# Nanobody design against 7,8-dihydroneopterin aldolase

The target is 7,8-dihydroneopterin aldolase from Candidatus Peregrinibacteria.

Target sequence: MSDIICIQGLEVQTRIGVPDEERKATQRVLVTVQMHTDTKQAGESDAIADSIDYDLVAAMIAEEATKERKTLERFAEDIASRILAEFAPTSVSVSIQKFIVPNTQAVSVSIVRP

Starting nanobody, numbered sequentially along the chain: QVQLVESGGGLVQAGGSLRLSCAASGRTSDIDVLGWFRQAPGKERDIVAAIRVKSDFTYYADSVKGRFTISRDNAKNTVYLQMNSLKPEDTAVYYCNAKLRDPSTGRLENSWGQGTQVTVSS

Backbone model:
Amino acid sequence: MSDIICIQGLEVQTRIGVPDEERKATQRVLVTVQMHTDTKQAGESDAIADSIDYDLVAAMIAEEATKERKTLERFAEDIASRILAEFAPTSVSVSIQKFIVPNTQAVSVSIVRP
Amino acid sequence: QVQLVESGGGLVQAGGSLRLSCAASGRTSDIDVLGWFRQAPGKERDIVAAIRVKSDFTYYADSVKGRFTISRDNAKNTVYLQMNSLKPEDTAVYYCNAKLRDPSTGRLENSWGQGTQVTVSS
């Protein structure tokens, strides 16, 4: 059984897309991460040291967003691997939405790691 | 409690190689992530590479991908950083880091080594 800390719908501007023209300017994407980790101790101690500091996770995602990429998959992998390395959750899911395709609400990629 | 001791730093010419070692002792069975960070003068300490102990995930900072390789020797509780094609911008104090999960409290703890100087001359 695994508790979750979730950052839902973090808005970032990033240069992403397979066509070169799409990467000439930043575009809006939404990033959702779910970090599986035990939250019981933080709930008992009321201390951030017993939890994952989601402000730091959000800042890391914003930093990653400054890099140029072609695929949503590459962006999701970079986010997941850094979360696993820096925050050591049991697992992480990353979902990224972009809004470039006409007549859709969004195009998205979702991954779970490990 | 985990103690971390780095070795292998030194002075090397650009294009050269160094291998850093970090020996872990004490409560090593609780380690979840082993990694290397570096701090150049006037800069913050930045992650360089990390390896999750219980999986095959590795992480490398963009600035070192393809040049540096992190690895472990489980029998010796040692993590290595093989640094190839070194550049003057790699000059920094390199720190070993262990992230441990306390099995009784669940607290994530960071342990740090004392650091080893790497200097890359042009």
């Amino acid at each position: 059984m695994s508790d979750i800390i979730c950052i839902q719908g973090l808005e970032v501007q990033t240069r992403i897309g397979v066509p070169d023209e799409e990467r000439k300017a930043t575009q809006r994407v939404l990033v959702t991460v779910q970090m599986h980790t035990d939250t019981k101790q933080a709930g008992e101690s009321d201390a951030i040291a017993d939890s994952i500091d989601y402000d730091l996770v959000a800042a890391m995602i914003a930093e990653e967003a400054t890099k140029e990429r072609k695929t949503l998959e590459r962006f999701a992998e970079d986010i997941a691997s850094r979360i696993l390395a820096e925050f050591a959750p049991t697992s992480v899911s990353v979902s990224i939405q972009k809004f470039i395709v006409p007549n859709t609400q969004a195009v998205s990629v979702s991954i779970v790691r490990p | 409690q985990v103690q971390l001791v780095e070795s292998g730093g030194g002075l090397v010419q650009a294009g050269g190689s160094l291998r850093l070692s970090c020996a872990a002792s004490g409560r090593t069975s609780d380690i979840d992530v082993l990694g290397w960070f570096r701090q150049a003068p006037g800069k913050e300490r930045d992650i360089v590479a990390a390896i999750r102990v219980k999986s095959d995930f590795t992480y490398y900072a963009d600035s070192v991908k393809g040049r540096f390789t992190i690895s472990r020797d489980n029998a010796k509780n040692t993590v290595y950083l093989q640094m190839n094609s070194l550049k003057p911008e790699d000059t920094a104090v390199y720190y070993c880091n262990a992230k441990l999960r306390d099995p009784s409290t669940g607290r994530l703890e960071n342990s740090w080594g004392q650091g080893t100087q790497v200097t890359v001359s042009s």

All structures and binding outcomes described here are computational predictions, and none has been measured.

## The CDR3 loop

With S104V, the binder is expected to bind about as tightly as the starting design. Position 104 lies in CDR3, and neither serine nor valine keeps a steady contact with the target there. Binder I47 and F57 pick up contacts with target A85, but these bring no clear benefit. A hydrophobic side chain generally helps when it has a surface to bury against, and this valine appears to find none. The starting design remains the parent sequence, the best design so far and the basis for the next mutant.

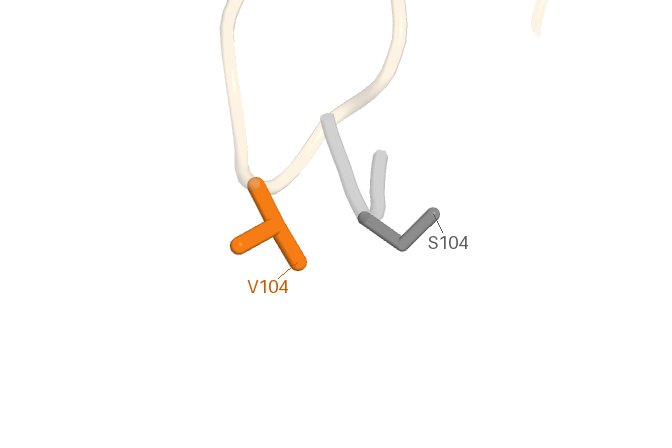
S104V, with the old binder laid onto the new pose, the old side chain in gray and the new one in orange; target residues, blue in these close-ups, are too distant to be drawn here. Here and below, any dashes link polar atoms that lie close in one sampled model; the description keeps to bonds found in a majority of the models.

## CDR2 and the target helix

The F57V/Y59L mutant's predicted grip on the target is far looser than the parent's. Both changes replace aromatic residues in CDR2. In the parent, binder Y59 lies against S81, R82 and A85 of a target helix, while binder F57 covers L84 of that helix along with R113 and P114 at the end of the target chain. The mutant cannot be placed reliably on the target, so its contacts are unknown. Valine and leucine are hydrophobic but probably cover less surface than the rings they replace. This mutant cannot apportion the loss between them, and neither is kept.

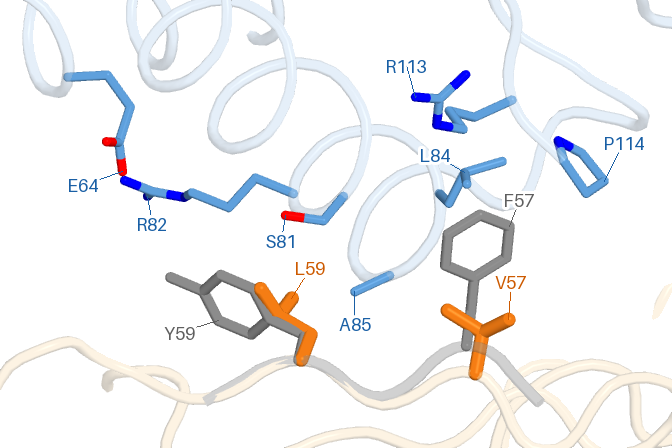
F57V and Y59L laid onto the earlier design's pose, with target S81, R82, L84, A85, R113 and P114 among the residues drawn.

When R52N and Y59D are introduced into the parent sequence, predicted binding declines steeply. Binder R52, also in CDR2, normally rests against target L84 and hydrogen bonds to the backbone of L84 and P89. No dependable binding arrangement emerges for the mutant. Asparagine may be too short to reach those backbone groups, and aspartate puts a small charged group where the Y59 ring met the helix. Either could account for the result, and both are discarded.

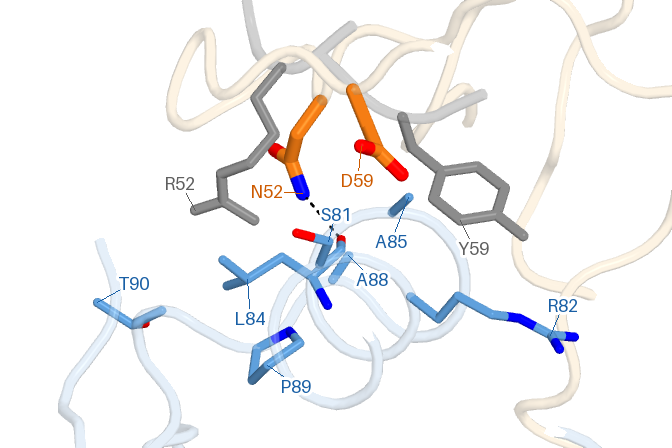
R52N and Y59D near target S81, R82, L84, A85, A88, P89 and T90.

With Y59E alone, the binder is expected to bind far less tightly. Glutamate might seem a natural partner for target R82, yet the tyrosine's contacts with S81, R82 and A85 give way to a complex too uncertain to interpret. The likely lesson is that a nearby opposite charge does not make up for a broad ring lying against the helix. The parent retains Y59.

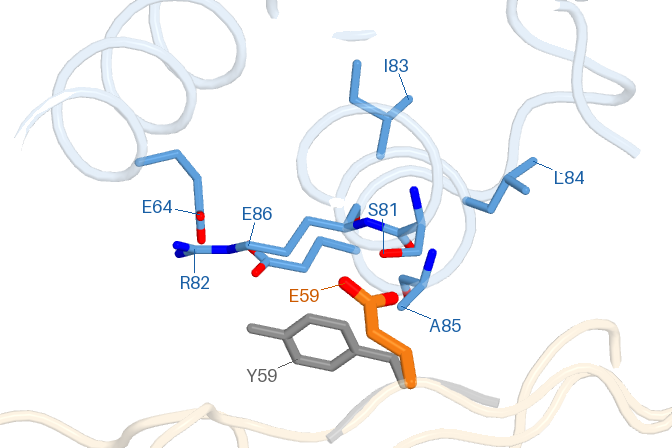
Y59E laid onto the earlier design's pose, beside target E64 and the stretch from S81 to E86.

The F57V mutant's modelled grip is also far looser than the parent's, and its position on the target is unresolved. This isolates one change from the earlier F57V/Y59L pair and shows that it is sufficient for a large predicted loss. Valine is short and branches close to the backbone, so it probably cannot span target L84, R113 and P114 as phenylalanine does. F57 stays.

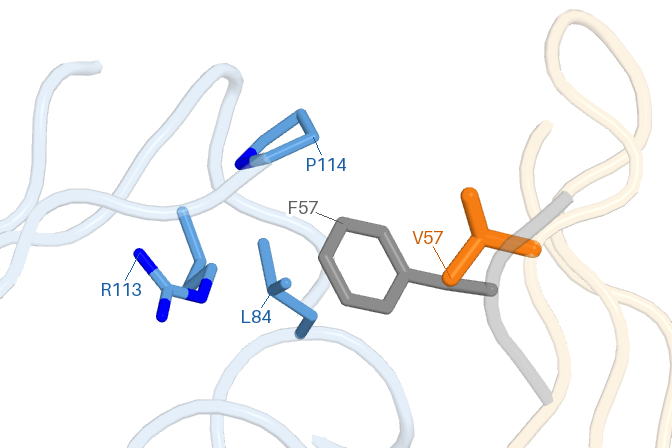
F57V beside target L84, R113 and P114.

## The edges of the interface

When S55Y and T105S are introduced together, predicted binding improves. In CDR2, binder S55 had no steady target contact, whereas Y55 reaches target P114. In CDR3, T105 only grazed target Q41, and the smaller S105 settles against it. Binder R52 also gains contact with target A88, and F57 with A85. Aromatic rings often stack well against proline, which makes Y55 a plausible contributor, but the improvement can only be assigned to the pair. Both changes enter the parent sequence.

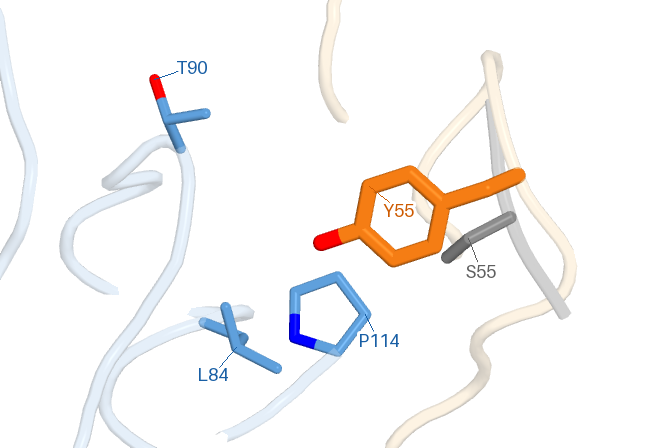
S55Y with target L84, T90 and P114.

## CDR1 and the end of the helix

With D32E, the binder is expected to bind more tightly than this new parent. The change preserves the negative charge at a CDR1 position and lengthens the side chain by one methylene group. D32 had no lasting contact with the target, and E32 merely brushes target A88, too little to explain the gain directly.

The binder as a whole shifts, however. Its V33 now meets target A88, and its R101, in CDR3, adds hydrogen bonds to the backbone of target S51 and F87, while framework residue I47 loses contact with target E86. The benefit therefore seems to come from how neighboring residues are seated. D32E is carried forward alongside S55Y and T105S.

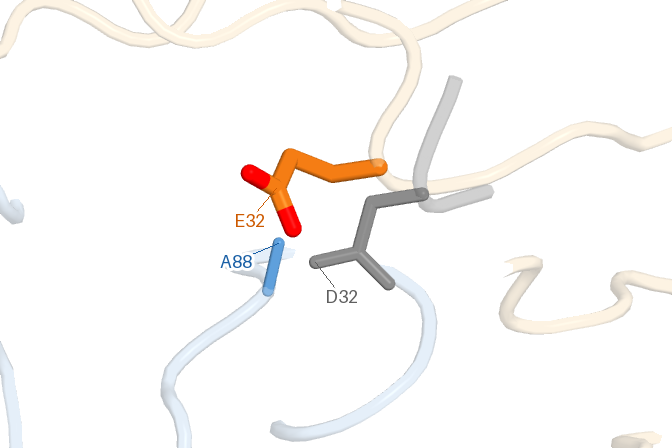
D32E beside target A88.

The V33D/K99R mutant's predicted grip is far looser than the parent's. Before these changes, binder V33 lies against target A88, and K99 in CDR3 lies against target E86. Afterward, no trustworthy placement is found. Aspartate would be costly to bury against an alanine methyl group, and arginine, although positive like lysine, has a broader tip that may not fit the same space. The two effects cannot be separated, and neither change is kept.

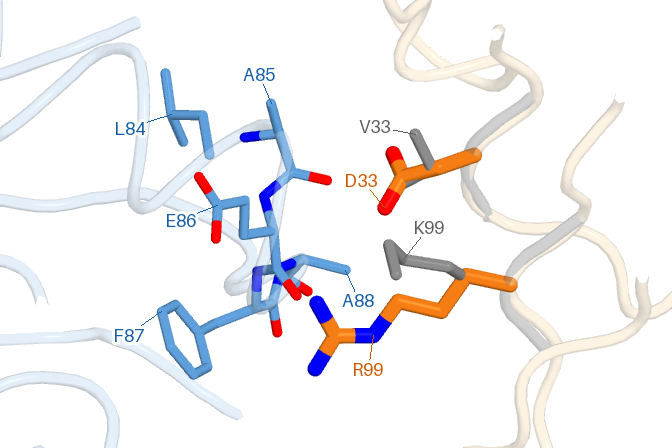
V33D and K99R laid onto the earlier design's pose, with target L84, A85, E86, F87 and A88.

When E32N is introduced into the parent sequence, modelled binding declines sharply. Asparagine loses the light touch on target A88, and the binder shifts again. Binder V33 and R52 both leave A88, and R101 loses its hydrogen bond to the backbone of target S51. Contacts seen in the starting design return, with binder I47 against target E86, R52 against L84 and D62 against K67, but they evidently do not compensate. Since both aspartate and asparagine fare worse than glutamate, side-chain length may matter here, perhaps together with charge. E32 is retained.

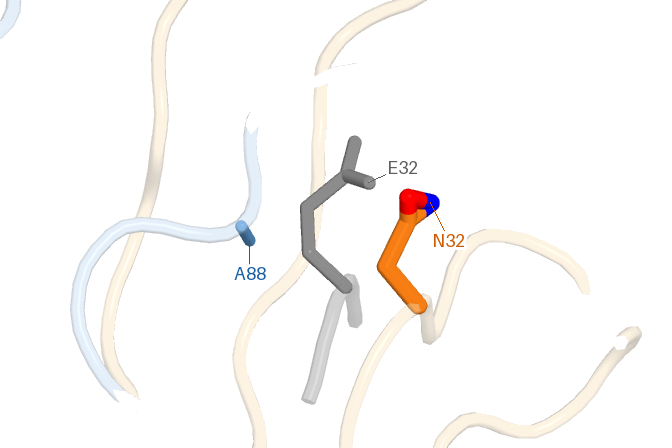
E32N beside target A88.

## The CDR2 face and its flanking loops

With R52A and S105T, the binder is expected to bind far less tightly, and its placement becomes uncertain. Alanine has no side-chain donor to replace the hydrogen bonds from binder R52 to the backbone of target L84 and P89, and it offers much less surface to A88. S105T restores the starting residue at a position that now only skims target A42 and A47. The loss of arginine is the more plausible cause, although this pair does not establish it. The parent is unchanged.

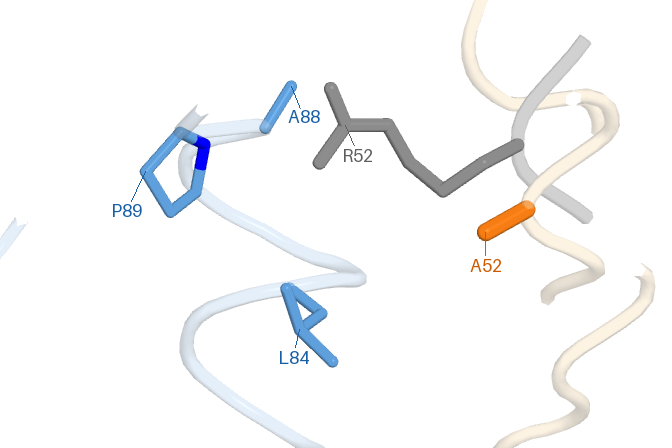
R52A with target L84, A88 and P89.

The F57W/Y59T mutant's computed grip is far looser than the parent's. In the current parent, binder F57 lies on target S81, L84 and A85, next to Y59 on S81, R82 and A85. The mutant enlarges one ring and removes the other, and yields no reliable model of the complex. Tryptophan may crowd the helix, or threonine may leave too much of it uncovered. Because they change together, this is not a clean test of tryptophan at 57. Both are set aside.

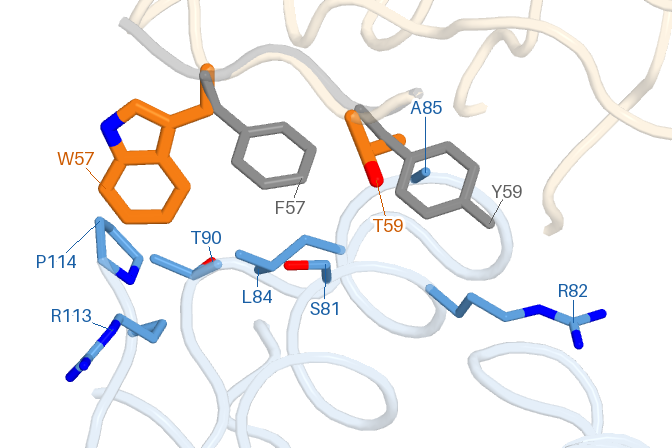
F57W and Y59T laid onto the earlier design's pose, with target S81, R82, L84, A85, T90, R113 and P114.

When R52Q and Y55S are introduced together, predicted binding holds about steady. Binder R52 had hydrogen bonded to the backbone of target L84 and P89, and Q52 bonds instead to that of P89 and T90. Binder S55 lacks the hydrogen bond that Y55 makes to the T90 backbone in the parent, but still touches P114. Meanwhile, binder F57 trades target A85 for R113 and P114, and binder A50 meets A85. This looks like an alternative way to satisfy the same patch of target. With no clear gain, the parent stays as it is.

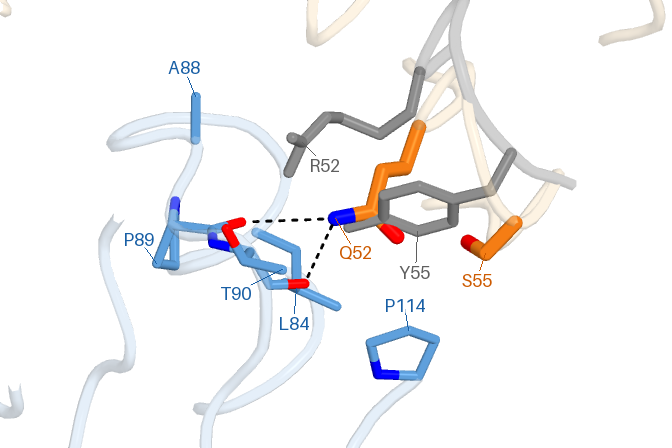
R52Q and Y55S with target L84, A88, P89, T90 and P114.

With R52Q alone, the binder is expected to bind far less tightly. Q52 now makes only glancing contact with target L84, P89, T90 and P114, with none of the backbone hydrogen bonds seen before, and binder F57 loses target A85. This mutant differs from the preceding one only at position 55, so glutamine is tolerated alongside S55 but not alongside Y55. One interpretation is that the small serine leaves room for glutamine to approach the target backbone, whereas the longer arginine can reach it with tyrosine in place. The parent keeps R52 and Y55.

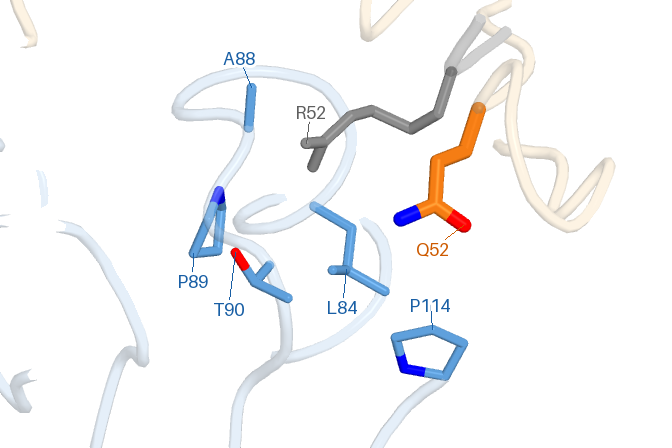
R52Q with target L84, A88, P89, T90 and P114.

The E32I/R52W mutant's predicted grip is far looser than the parent's, and no convincing arrangement on the target is found. Isoleucine removes the charge of binder E32, which lightly touched target A88. Tryptophan replaces the flexible R52 with a rigid ring system that is unlikely to reproduce its hydrogen bonds to the backbone of target L84 and P89. Both positions have already proved sensitive to single changes, so either could be responsible. Neither change is adopted.

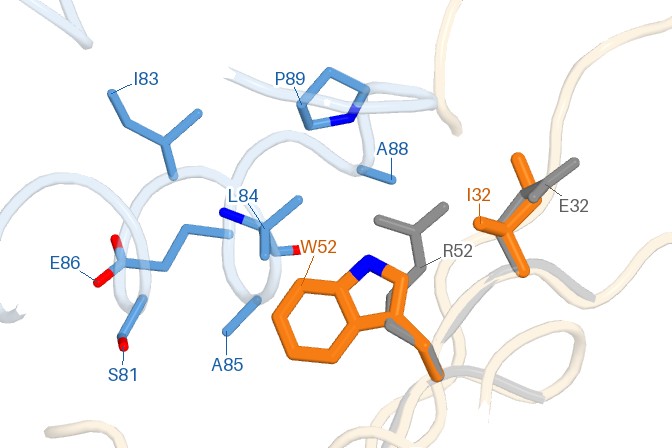
E32I and R52W laid onto the earlier design's pose, with target S81, L84, A85, E86, A88 and P89 among the residues drawn.

When F57M and S105K are introduced into the parent sequence, predicted binding falls steeply, again without a dependable model of the complex. Methionine is hydrophobic but lacks the flat face that binder F57 presents to target S81, L84 and A85. Lysine adds length and positive charge where binder S105 only skimmed target A42 and A47. A need for the ring at 57 would agree with the F57V result, but lysine may also contribute. Both changes are dropped.

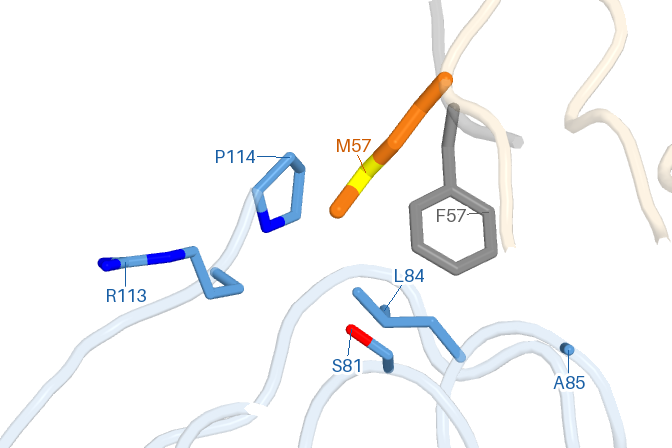
F57M with target S81, L84, A85, R113 and P114.

## The CDR3 rim and the helix face

With S105D, the binder is expected to bind about as tightly as the parent. Serine's faint contacts with target A42 and A47 are exchanged for equally faint ones with Q41, A42 and A49. The position probably remains exposed enough to water to carry a negative charge at little cost or benefit. S105 stays.

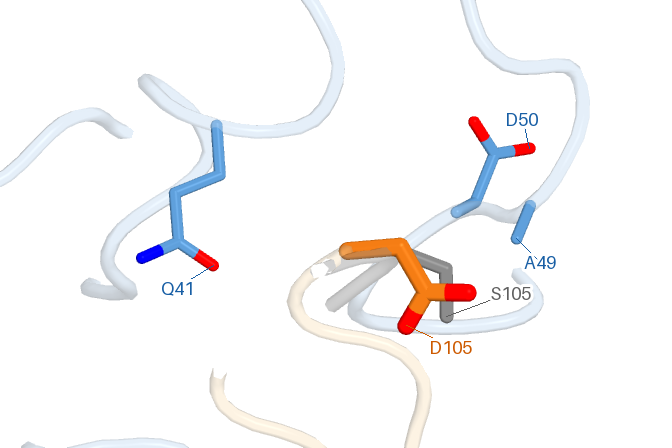
S105D with target Q41, A49 and D50.

The Y59E mutant, now made on the parent that carries D32E, S55Y and T105S, has a far looser predicted grip than that parent. As on the starting design, replacing the ring that covers target S81, R82 and A85 leaves the binder with no well-defined position. The gains elsewhere do not appear to reduce its dependence on this tyrosine, and Y59 is retained.

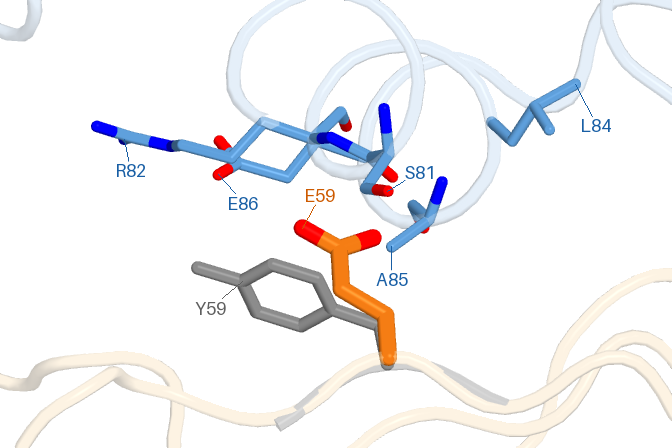
Y59E laid onto the earlier design's pose, with target S81, R82, L84, A85 and E86.

## What the target asks of a binder

The best design carries D32E, S55Y and T105S. It is predicted to bind far more tightly than the starting nanobody, although the modelled interface is only moderately certain.

Final sequence: QVQLVESGGGLVQAGGSLRLSCAASGRTSDIEVLGWFRQAPGKERDIVAAIRVKYDFTYYADSVKGRFTISRDNAKNTVYLQMNSLKPEDTAVYYCNAKLRDPSSGRLENSWGQGTQVTVSS

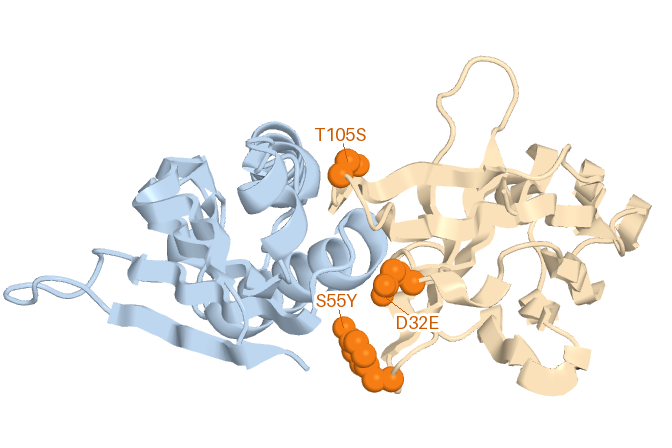
The whole final complex, with the target in pale blue, the binder in pale orange and the side chains that differ from the start as orange spheres.

The predictions favor a binder that covers the target helix at S81, R82, L84 and A85 with the aromatic rings of F57 and Y59. They also favor hydrogen bonds to the target backbone where that helix ends. The long side chain of binder R52 reaches L84 and P89, while binder R101 reaches F87 and A88 as well as S51. Binder Y55 extends this patch to target T90 and P114, and the Q52/S55 pair offers a roughly equivalent alternative.

Around target A88, the favored design has hydrophobic V33 and L108, with glutamate at binder position 32 apparently helping to seat the interface. It also retains K99 against target E86 and salt bridges from binder D62 to target K67 and from binder R107 to target D50. Of these residues, only position 32 is tested on its own. Binder positions 104 and 105 look more permissive, accepting valine and aspartate respectively without a clear gain.

The predictions argue most directly against valine at binder position 57, glutamate at 59, a shorter side chain at 32, and glutamine at 52 while Y55 is present. More broadly, every mutant that disturbs F57 or Y59 fares far worse, so the models favor keeping those rings and the backbone hydrogen bonds beside them while seeking gains at the edges of the interface.